How do you grip a protein surface where greasy side chains, charged groups and exposed loop backbone lie side by side? That is the problem posed by this site on a DUF4878 domain-containing protein from Bacteroidota.

The target sequence: MKKIIAIAGAALLFVSCSNGPKNTVQNFTENMAKGKVDEAKKYATESTGKLVDFAASVGGTPIEPNYKFEFIKDSIVDNKAWVKFKNQEGKEEEMQVVKIDGKWLVHIDSKK

The starting design, a 64-residue minibinder that meets the site with two helices and their connecting loop: SEERAAIEAELDALMKRLLKEAVEKQKAKGGVTISDFLRIIREVEDKAEARRRELEAELAAKNQ

Predicted starting complex, target first:
Amino acid sequence: MKKIIAIAGAALLFVSCSNGPKNTVQNFTENMAKGKVDEAKKYATESTGKLVDFAASVGGTPIEPNYKFEFIKDSIVDNKAWVKFKNQEGKEEEMQVVKIDGKWLVHIDSKK
Amino acid sequence: SEERAAIEAELDALMKRLLKEAVEKQKAKGGVTISDFLRIIREVEDKAEARRRELEAELAAKNQ
Repeated sequence: MKKIIAIAGAALLFVSCSNGPKNTVQNFTENMAKGKVDEAKKYATESTGKLVDFAASVGGTPIEPNYKFEFIKDSIVDNKAWVKFKNQEGKEEEMQVVKIDGKWLVHIDSKK
Repeated sequence: SEERAAIEAELDALMKRLLKEAVEKQKAKGGVTISDFLRIIREVEDKAEARRRELEAELAAKNQ
């Protein structure tokens, strides 16, 4: 007899549903640090993805293979969130994510 | 319009040039970290936005 879809929704839906601000930033930064540009872009807005593509085209993606994401906290207001995390030097960094069509995505813009 | 397409093409070229320059400068200092990457992208975005405003003002003036 075949098992039907003991889909741990975790395998599919939790990639979509549990990708809150923290997980989004973690996946974006860790994939970027490994040079996995196409994977990182899955966690970014289209506009940010274009910037990542431009950076990759000129050899400017990060090279930080020992990078580990260290979460501190996030702040969520409506469809925007700010994720604070610690870099490899122990200093705070902050990254904005926005919620679009039910998904949290990294959005890097200038201060308008 | 053709003028707006030209604006986007110019901004695209500017951003690529600025990214390349900033990346080369940062690599000469020891490499690009995630923090460097974020700073560089934000700086390039700022400069491209300033240039966009100039180009749009020029276009508005031509259409008067």

All structures and outcomes here are computed, and none is measured. Each variant mutates the binder and is compared with the running best.

What happens when we change arginine 42 to lysine? This second-helix arginine hydrogen-bonds to the backbone of target Glu94.

Prediction: The mutation is tolerated, and the running best stands. Lysine loses that bond and only grazes target Asp109, suggesting the bond contributes little.

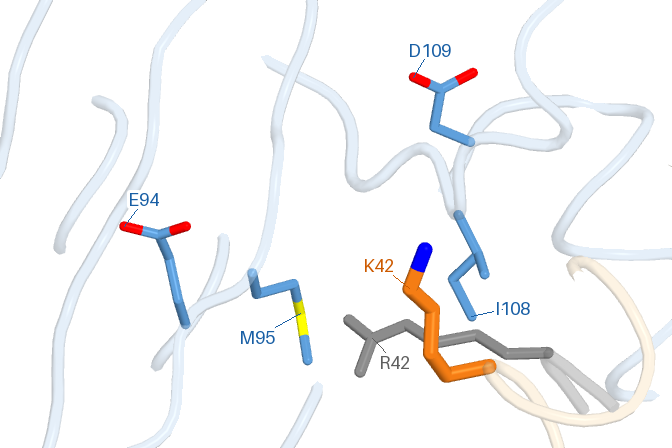
Arginine 42 to lysine, with the old side chain gray, the new one orange, and target Glu94, Met95, Ile108 and Asp109 blue. Each close-up shows one of several predicted models, with close polar atoms joined by dashes; the text follows the consensus of the predictions, so the two can differ.

What about methionine 15 to arginine? In the first helix, this methionine just brushes target Leu51 and Phe54.

Prediction: The variant is predicted to bind better and becomes the running best. Arginine rests against both residues, probably using its long hydrocarbon stem. Elsewhere, binder Lys27 gains a hydrogen bond to target Gly59, while a backbone bond to target Ile63 is lost.

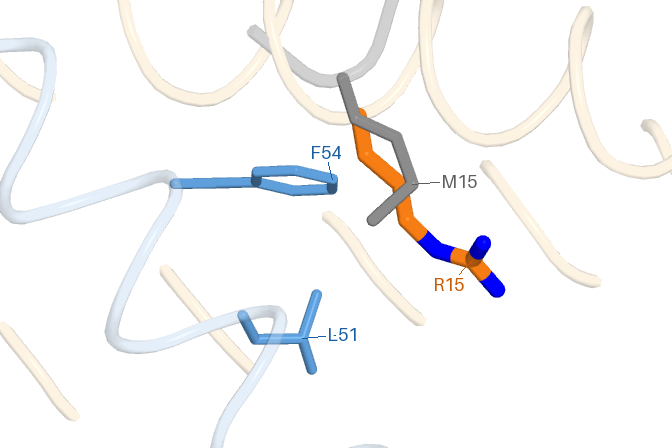
Methionine 15 to arginine beside target Leu51 and Phe54.

What if we pair lysine 16 to glutamate with isoleucine 41 to valine? The first-helix lysine touches target Phe54, and the second-helix isoleucine touches target Leu51 and Ile108.

Prediction: The pair ranks about level and is not kept. Both new side chains retain those partners, which may explain the tolerance.

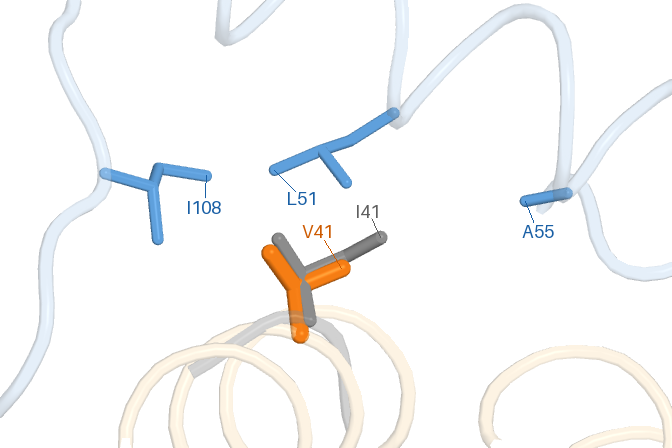
Isoleucine 41 to valine near target Leu51, Ala55 and Ile108.

How does aspartate 12 to isoleucine fare? This first-helix aspartate forms a salt bridge with target Lys50 and leans on Phe54.

Prediction: The calculation disfavors it. Isoleucine finds no lasting contact, so it apparently gives up a charge pair for nothing in return.

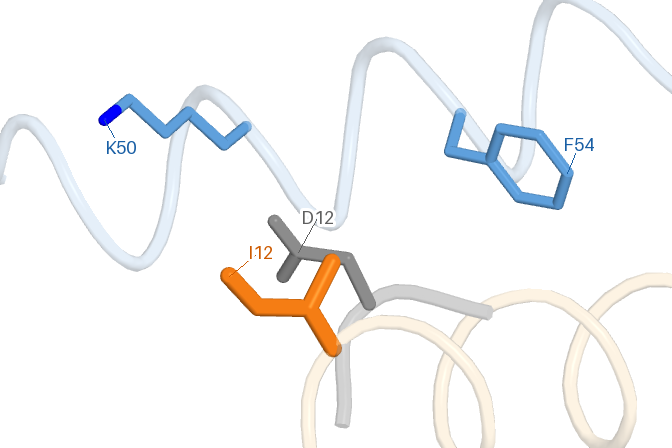
Aspartate 12 to isoleucine with target Lys50 and Phe54.

What comes of serine 35 to asparagine plus glutamate 45 to phenylalanine? Both sit in the second helix, where the serine hydrogen-bonds to target Glu93 and the glutamate lies against target Leu51.

Prediction: The variant ranks far lower and cannot be placed reliably on the target. Either larger side chain might crowd the interface, but their effects cannot be separated.

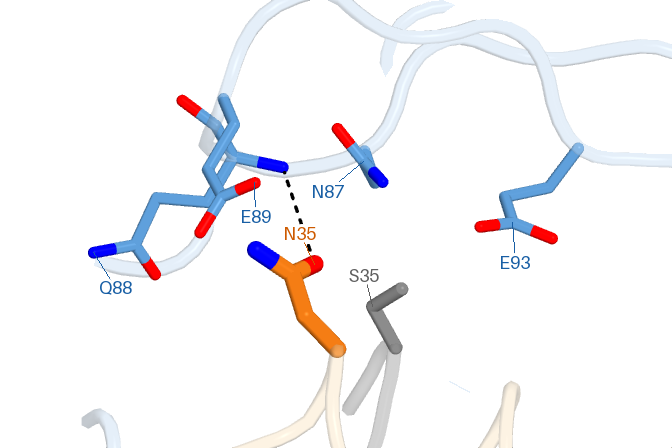
Serine 35 to asparagine near target Asn87, Gln88, Glu89 and Glu93.

What does arginine 42 to phenylalanine do? It puts a ring where the arginine bonds to the backbone of target Glu94.

Prediction: The ranking hardly moves, and arginine stays. The ring settles against target Ile108 and Lys111. As with lysine, the hydrogen bond seems dispensable.

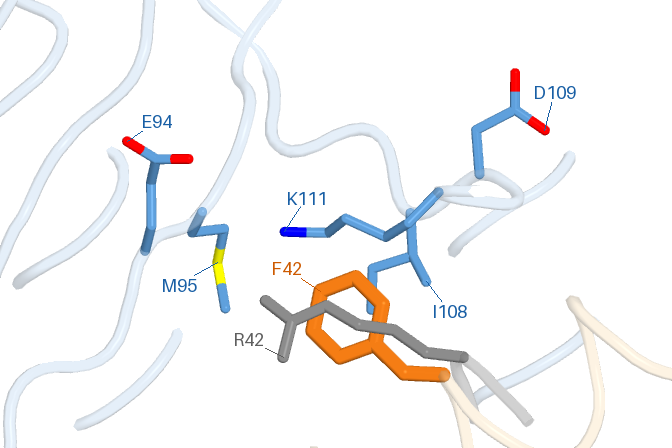
Arginine 42 to phenylalanine among target Glu94, Ile108 and Lys111.

How about leucine 38 to glutamate with isoleucine 41 to glutamine? These second-helix neighbors cover the target's Met95 and its Leu51 and Ile108, respectively.

Prediction: The pair is predicted to bind far worse. Those contacts persist, but polar groups now face oily side chains, and the glutamate approaches the like charge of target Glu93. Both are plausible costs, as is the lost salt bridge to target Lys50.

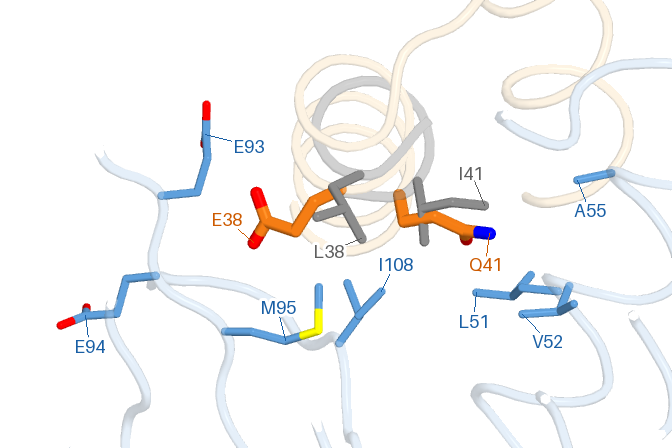
Leucine 38 to glutamate and isoleucine 41 to glutamine, with target Leu51, Glu93, Met95 and Ile108.

What if isoleucine 34 to lysine accompanies aspartate 46 to glutamate? Early in the second helix, the isoleucine nestles among target Thr29, Met32, Ala33, Pro62 and Tyr67, its backbone bonding to Glu64. Farther along, the aspartate touches target Ser110 and bonds to the backbone of Lys111.

Prediction: The calculation strongly disfavors the combination. Lysine loses target Ala33 and Pro62, and glutamate loses the Lys111 bond. Burying a charge in a largely nonpolar pocket could be costly, though this variant alone cannot assign blame.

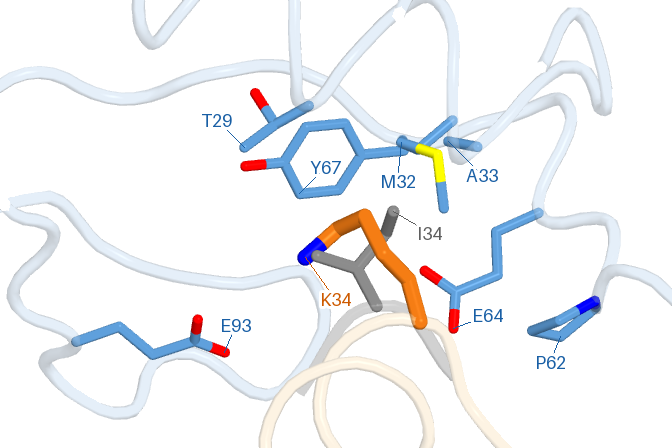
Isoleucine 34 to lysine among target Thr29, Met32, Ala33, Pro62 and Tyr67.

And aspartate 46 to glutamate alone, at that same contact with target Ser110 and Lys111?

Prediction: It is tolerated, though not kept. Glutamate loses the hydrogen bond and only skims Ser110. That points to the lysine at binder position 34 as the main source of the previous penalty.

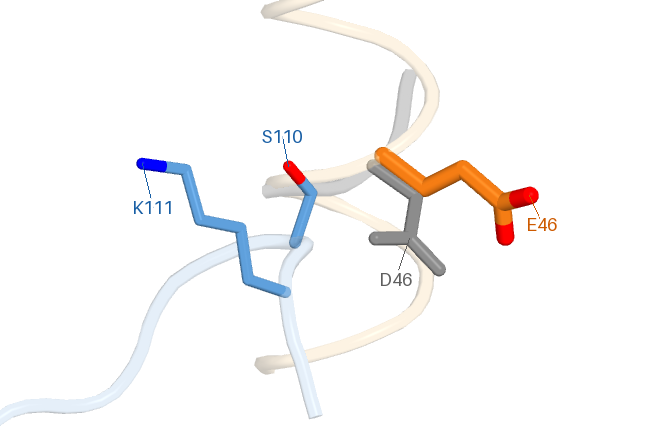
Aspartate 46 to glutamate beside target Ser110 and Lys111.

What follows from leucine 19 to tyrosine? This first-helix leucine sits against target Phe54 and Ala55.

Prediction: The variant ranks far lower. Tyrosine meets target Ala55 and Val58 but leaves Phe54, and the salt bridge to Lys50 disappears. The larger, polar-tipped ring probably fits poorly where the helices meet.

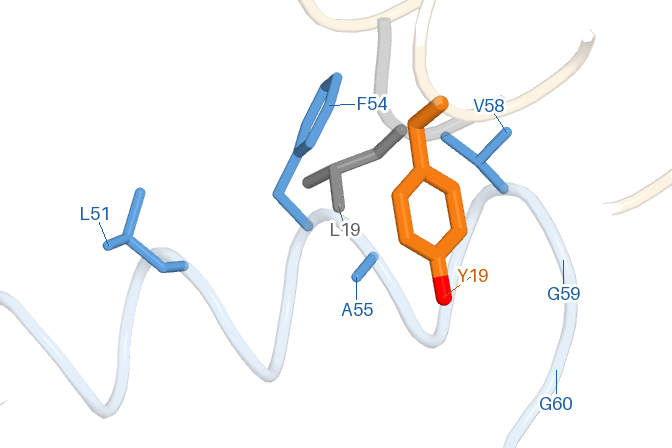
Leucine 19 to tyrosine near target Phe54, Ala55 and Val58.

How does isoleucine 41 to leucine compare? It moves a branch on the side chain facing target Leu51 and Ile108.

Prediction: The mutation is predicted to be advantageous and joins the running best. Leucine keeps both partners, and binder Val32 regains its backbone bond to target Ile63. A subtly better shape is plausible, though the unchanged partners do not explain the gain.

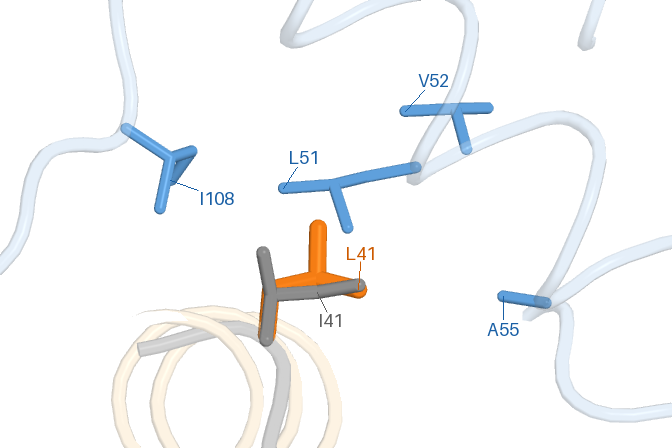
Isoleucine 41 to leucine with target Leu51, Val52, Ala55 and Ile108.

What about leucine 19 to lysine, again at the contact with target Phe54 and Ala55?

Prediction: This variant is predicted to bind far worse, and no dependable arrangement of the complex emerges. Together with the tyrosine result, this suggests that the spot needs a nonpolar side chain of about leucine's size.

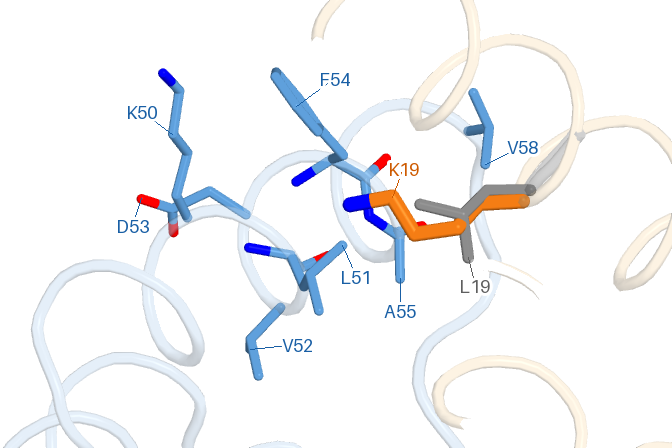
Leucine 19 to lysine, overlaid on the earlier design's pose, near target Leu51, Phe54, Ala55 and Val58.

What happens with lysine 16 to valine and glycine 31 to proline? In the running best, the lysine touches target Val58, while the loop glycine has no regular partner.

Prediction: The calculation favors the pair, and both are carried forward. Valine lies against target Phe54, and proline brushes target Ile63. Nonpolar packing or a stiffer loop could be responsible, but neither mutation can be credited alone.

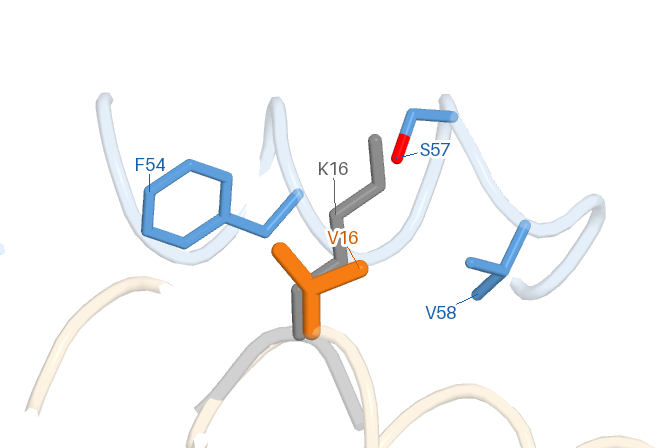
Lysine 16 to valine beside target Phe54, Ser57 and Val58.

Where does aspartate 12 to histidine rank? The aspartate still pairs with target Lys50 and touches Phe54.

Prediction: It ranks lower. Histidine keeps the Phe54 contact without the salt bridge, again suggesting that the charge pair matters.

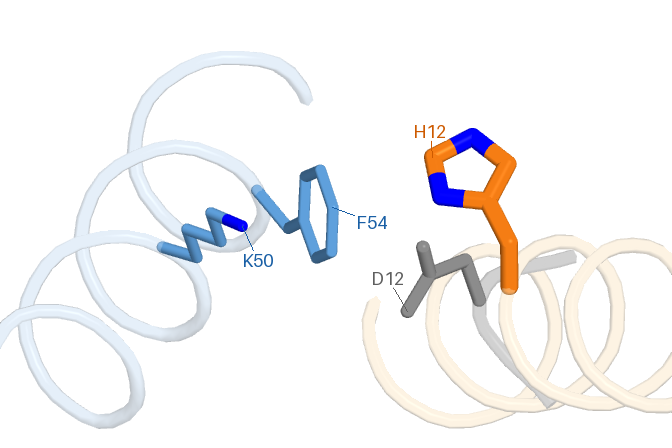
Aspartate 12 to histidine with target Lys50 and Phe54.

What if aspartate 12 to glutamate comes with lysine 20 to tyrosine? The aspartate engages target Lys50 and Phe54, and the first-helix lysine rests on target Val58.

Prediction: The pair is predicted to be damaging. Contacts with Phe54 and Val58 survive, but the salt bridge does not. Glutamate may hold its charge at an unsuitable distance, although tyrosine could also contribute.

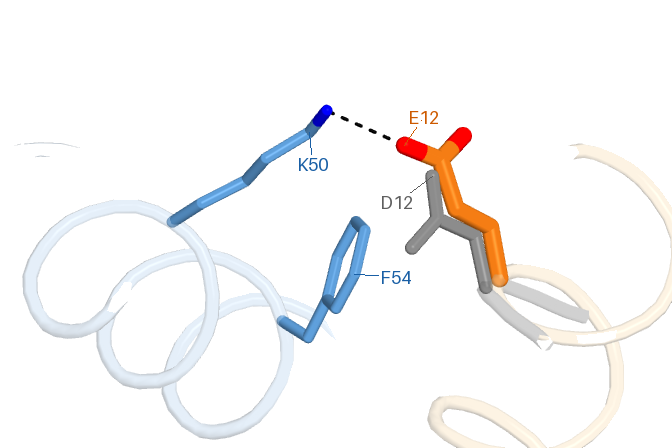
Aspartate 12 to glutamate beside target Lys50 and Phe54.

How does the loop respond to valine 32 to aspartate? The valine touches target Pro62 and shares a backbone hydrogen bond with Ile63.

Prediction: The variant is predicted to bind worse. Aspartate stays against Pro62, but the bond is lost. A charge beside that nonpolar ring may unsettle the loop.

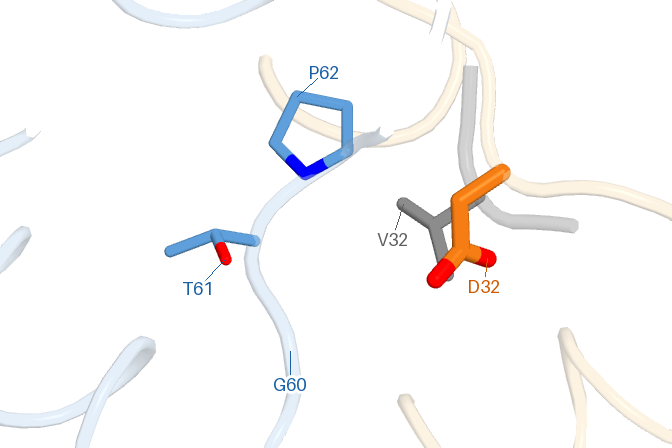
Valine 32 to aspartate near target Gly60, Thr61 and Pro62.

What does valine 16 to alanine do, given that the valine touches target Phe54?

Prediction: The calculation disfavors it. Alanine still reaches Phe54 but probably covers less of the ring.

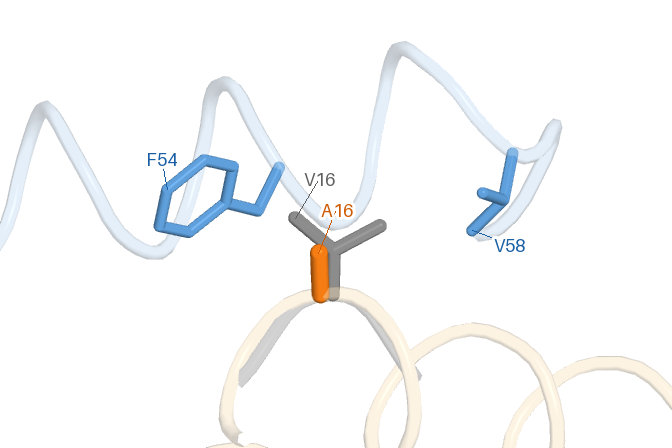
Valine 16 to alanine with target Phe54 and Val58.

What about threonine 33 to leucine? This loop threonine lies against target Glu64.

Prediction: The variant ranks about the same and is not kept. Leucine adds a contact with target Gln88 while binder Ser35 loses its bond to target Glu93, possibly an even trade.

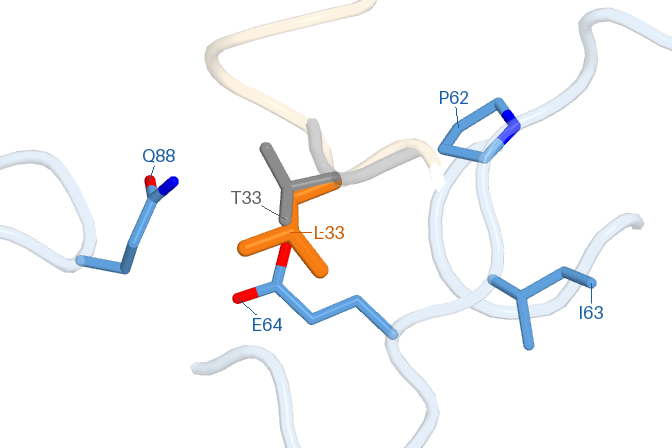
Threonine 33 to leucine among target Pro62, Ile63, Glu64 and Gln88.

How does lysine 27 to arginine fare? This first-helix lysine hydrogen-bonds to the backbone of target Gly59.

Prediction: The swap is tolerated, and lysine stays. Arginine makes the same bond, so either donor appears to serve.

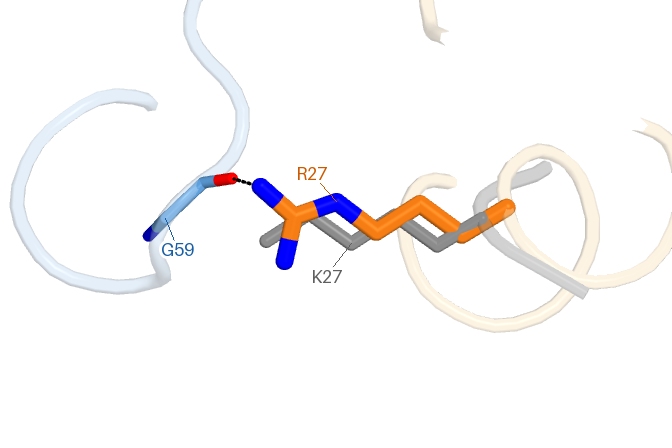
Lysine 27 to arginine beside target Gly59.

The best design overall combines methionine 15 to arginine, lysine 16 to valine, glycine 31 to proline and isoleucine 41 to leucine. It ranks far higher than the start, with a confidently predicted interface.

Its sequence: SEERAAIEAELDALRVRLLKEAVEKQKAKGPVTISDFLRILREVEDKAEARRRELEAELAAKNQ

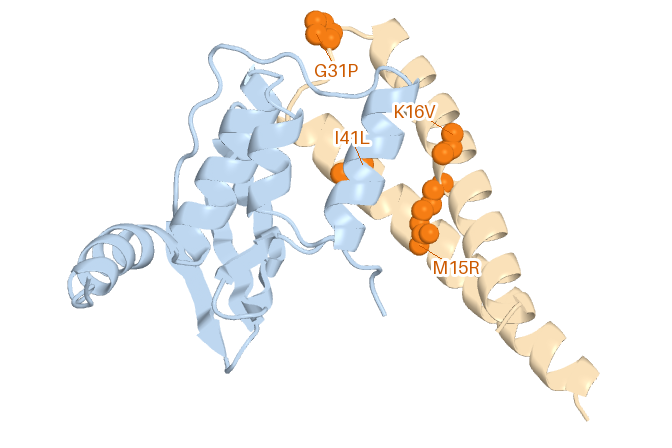
The final complex, with the target pale blue, the binder pale orange, and side chains that differ from the start as orange spheres.

For this target, the predictions favor a closely fitted nonpolar center. Binder Leu19 meets target Phe54 and Ala55, and binder Ile34 fills the pocket around target Met32 and Tyr67. Binder Leu38 covers target Met95, while leucine outranks isoleucine at position 41 against target Leu51 and Ile108. Binder Phe37 also lies in this center, though no variant tests it. Around target Phe54, the calculation prefers arginine to methionine at binder position 15, and valine to alanine at 16.

At the edges, the predictions favor binder Asp12 paired with target Lys50, and a loop whose Val32 bonds backbone to backbone with target Ile63. Binder positions 27, 33, 42 and 46 accept the substitutions tried. The changes to avoid are charge at 19, 32 or, by inference, 34, and tyrosine at 19. The same goes for polar residues at 38 and 41 together, and for asparagine at 35 combined with phenylalanine at 45.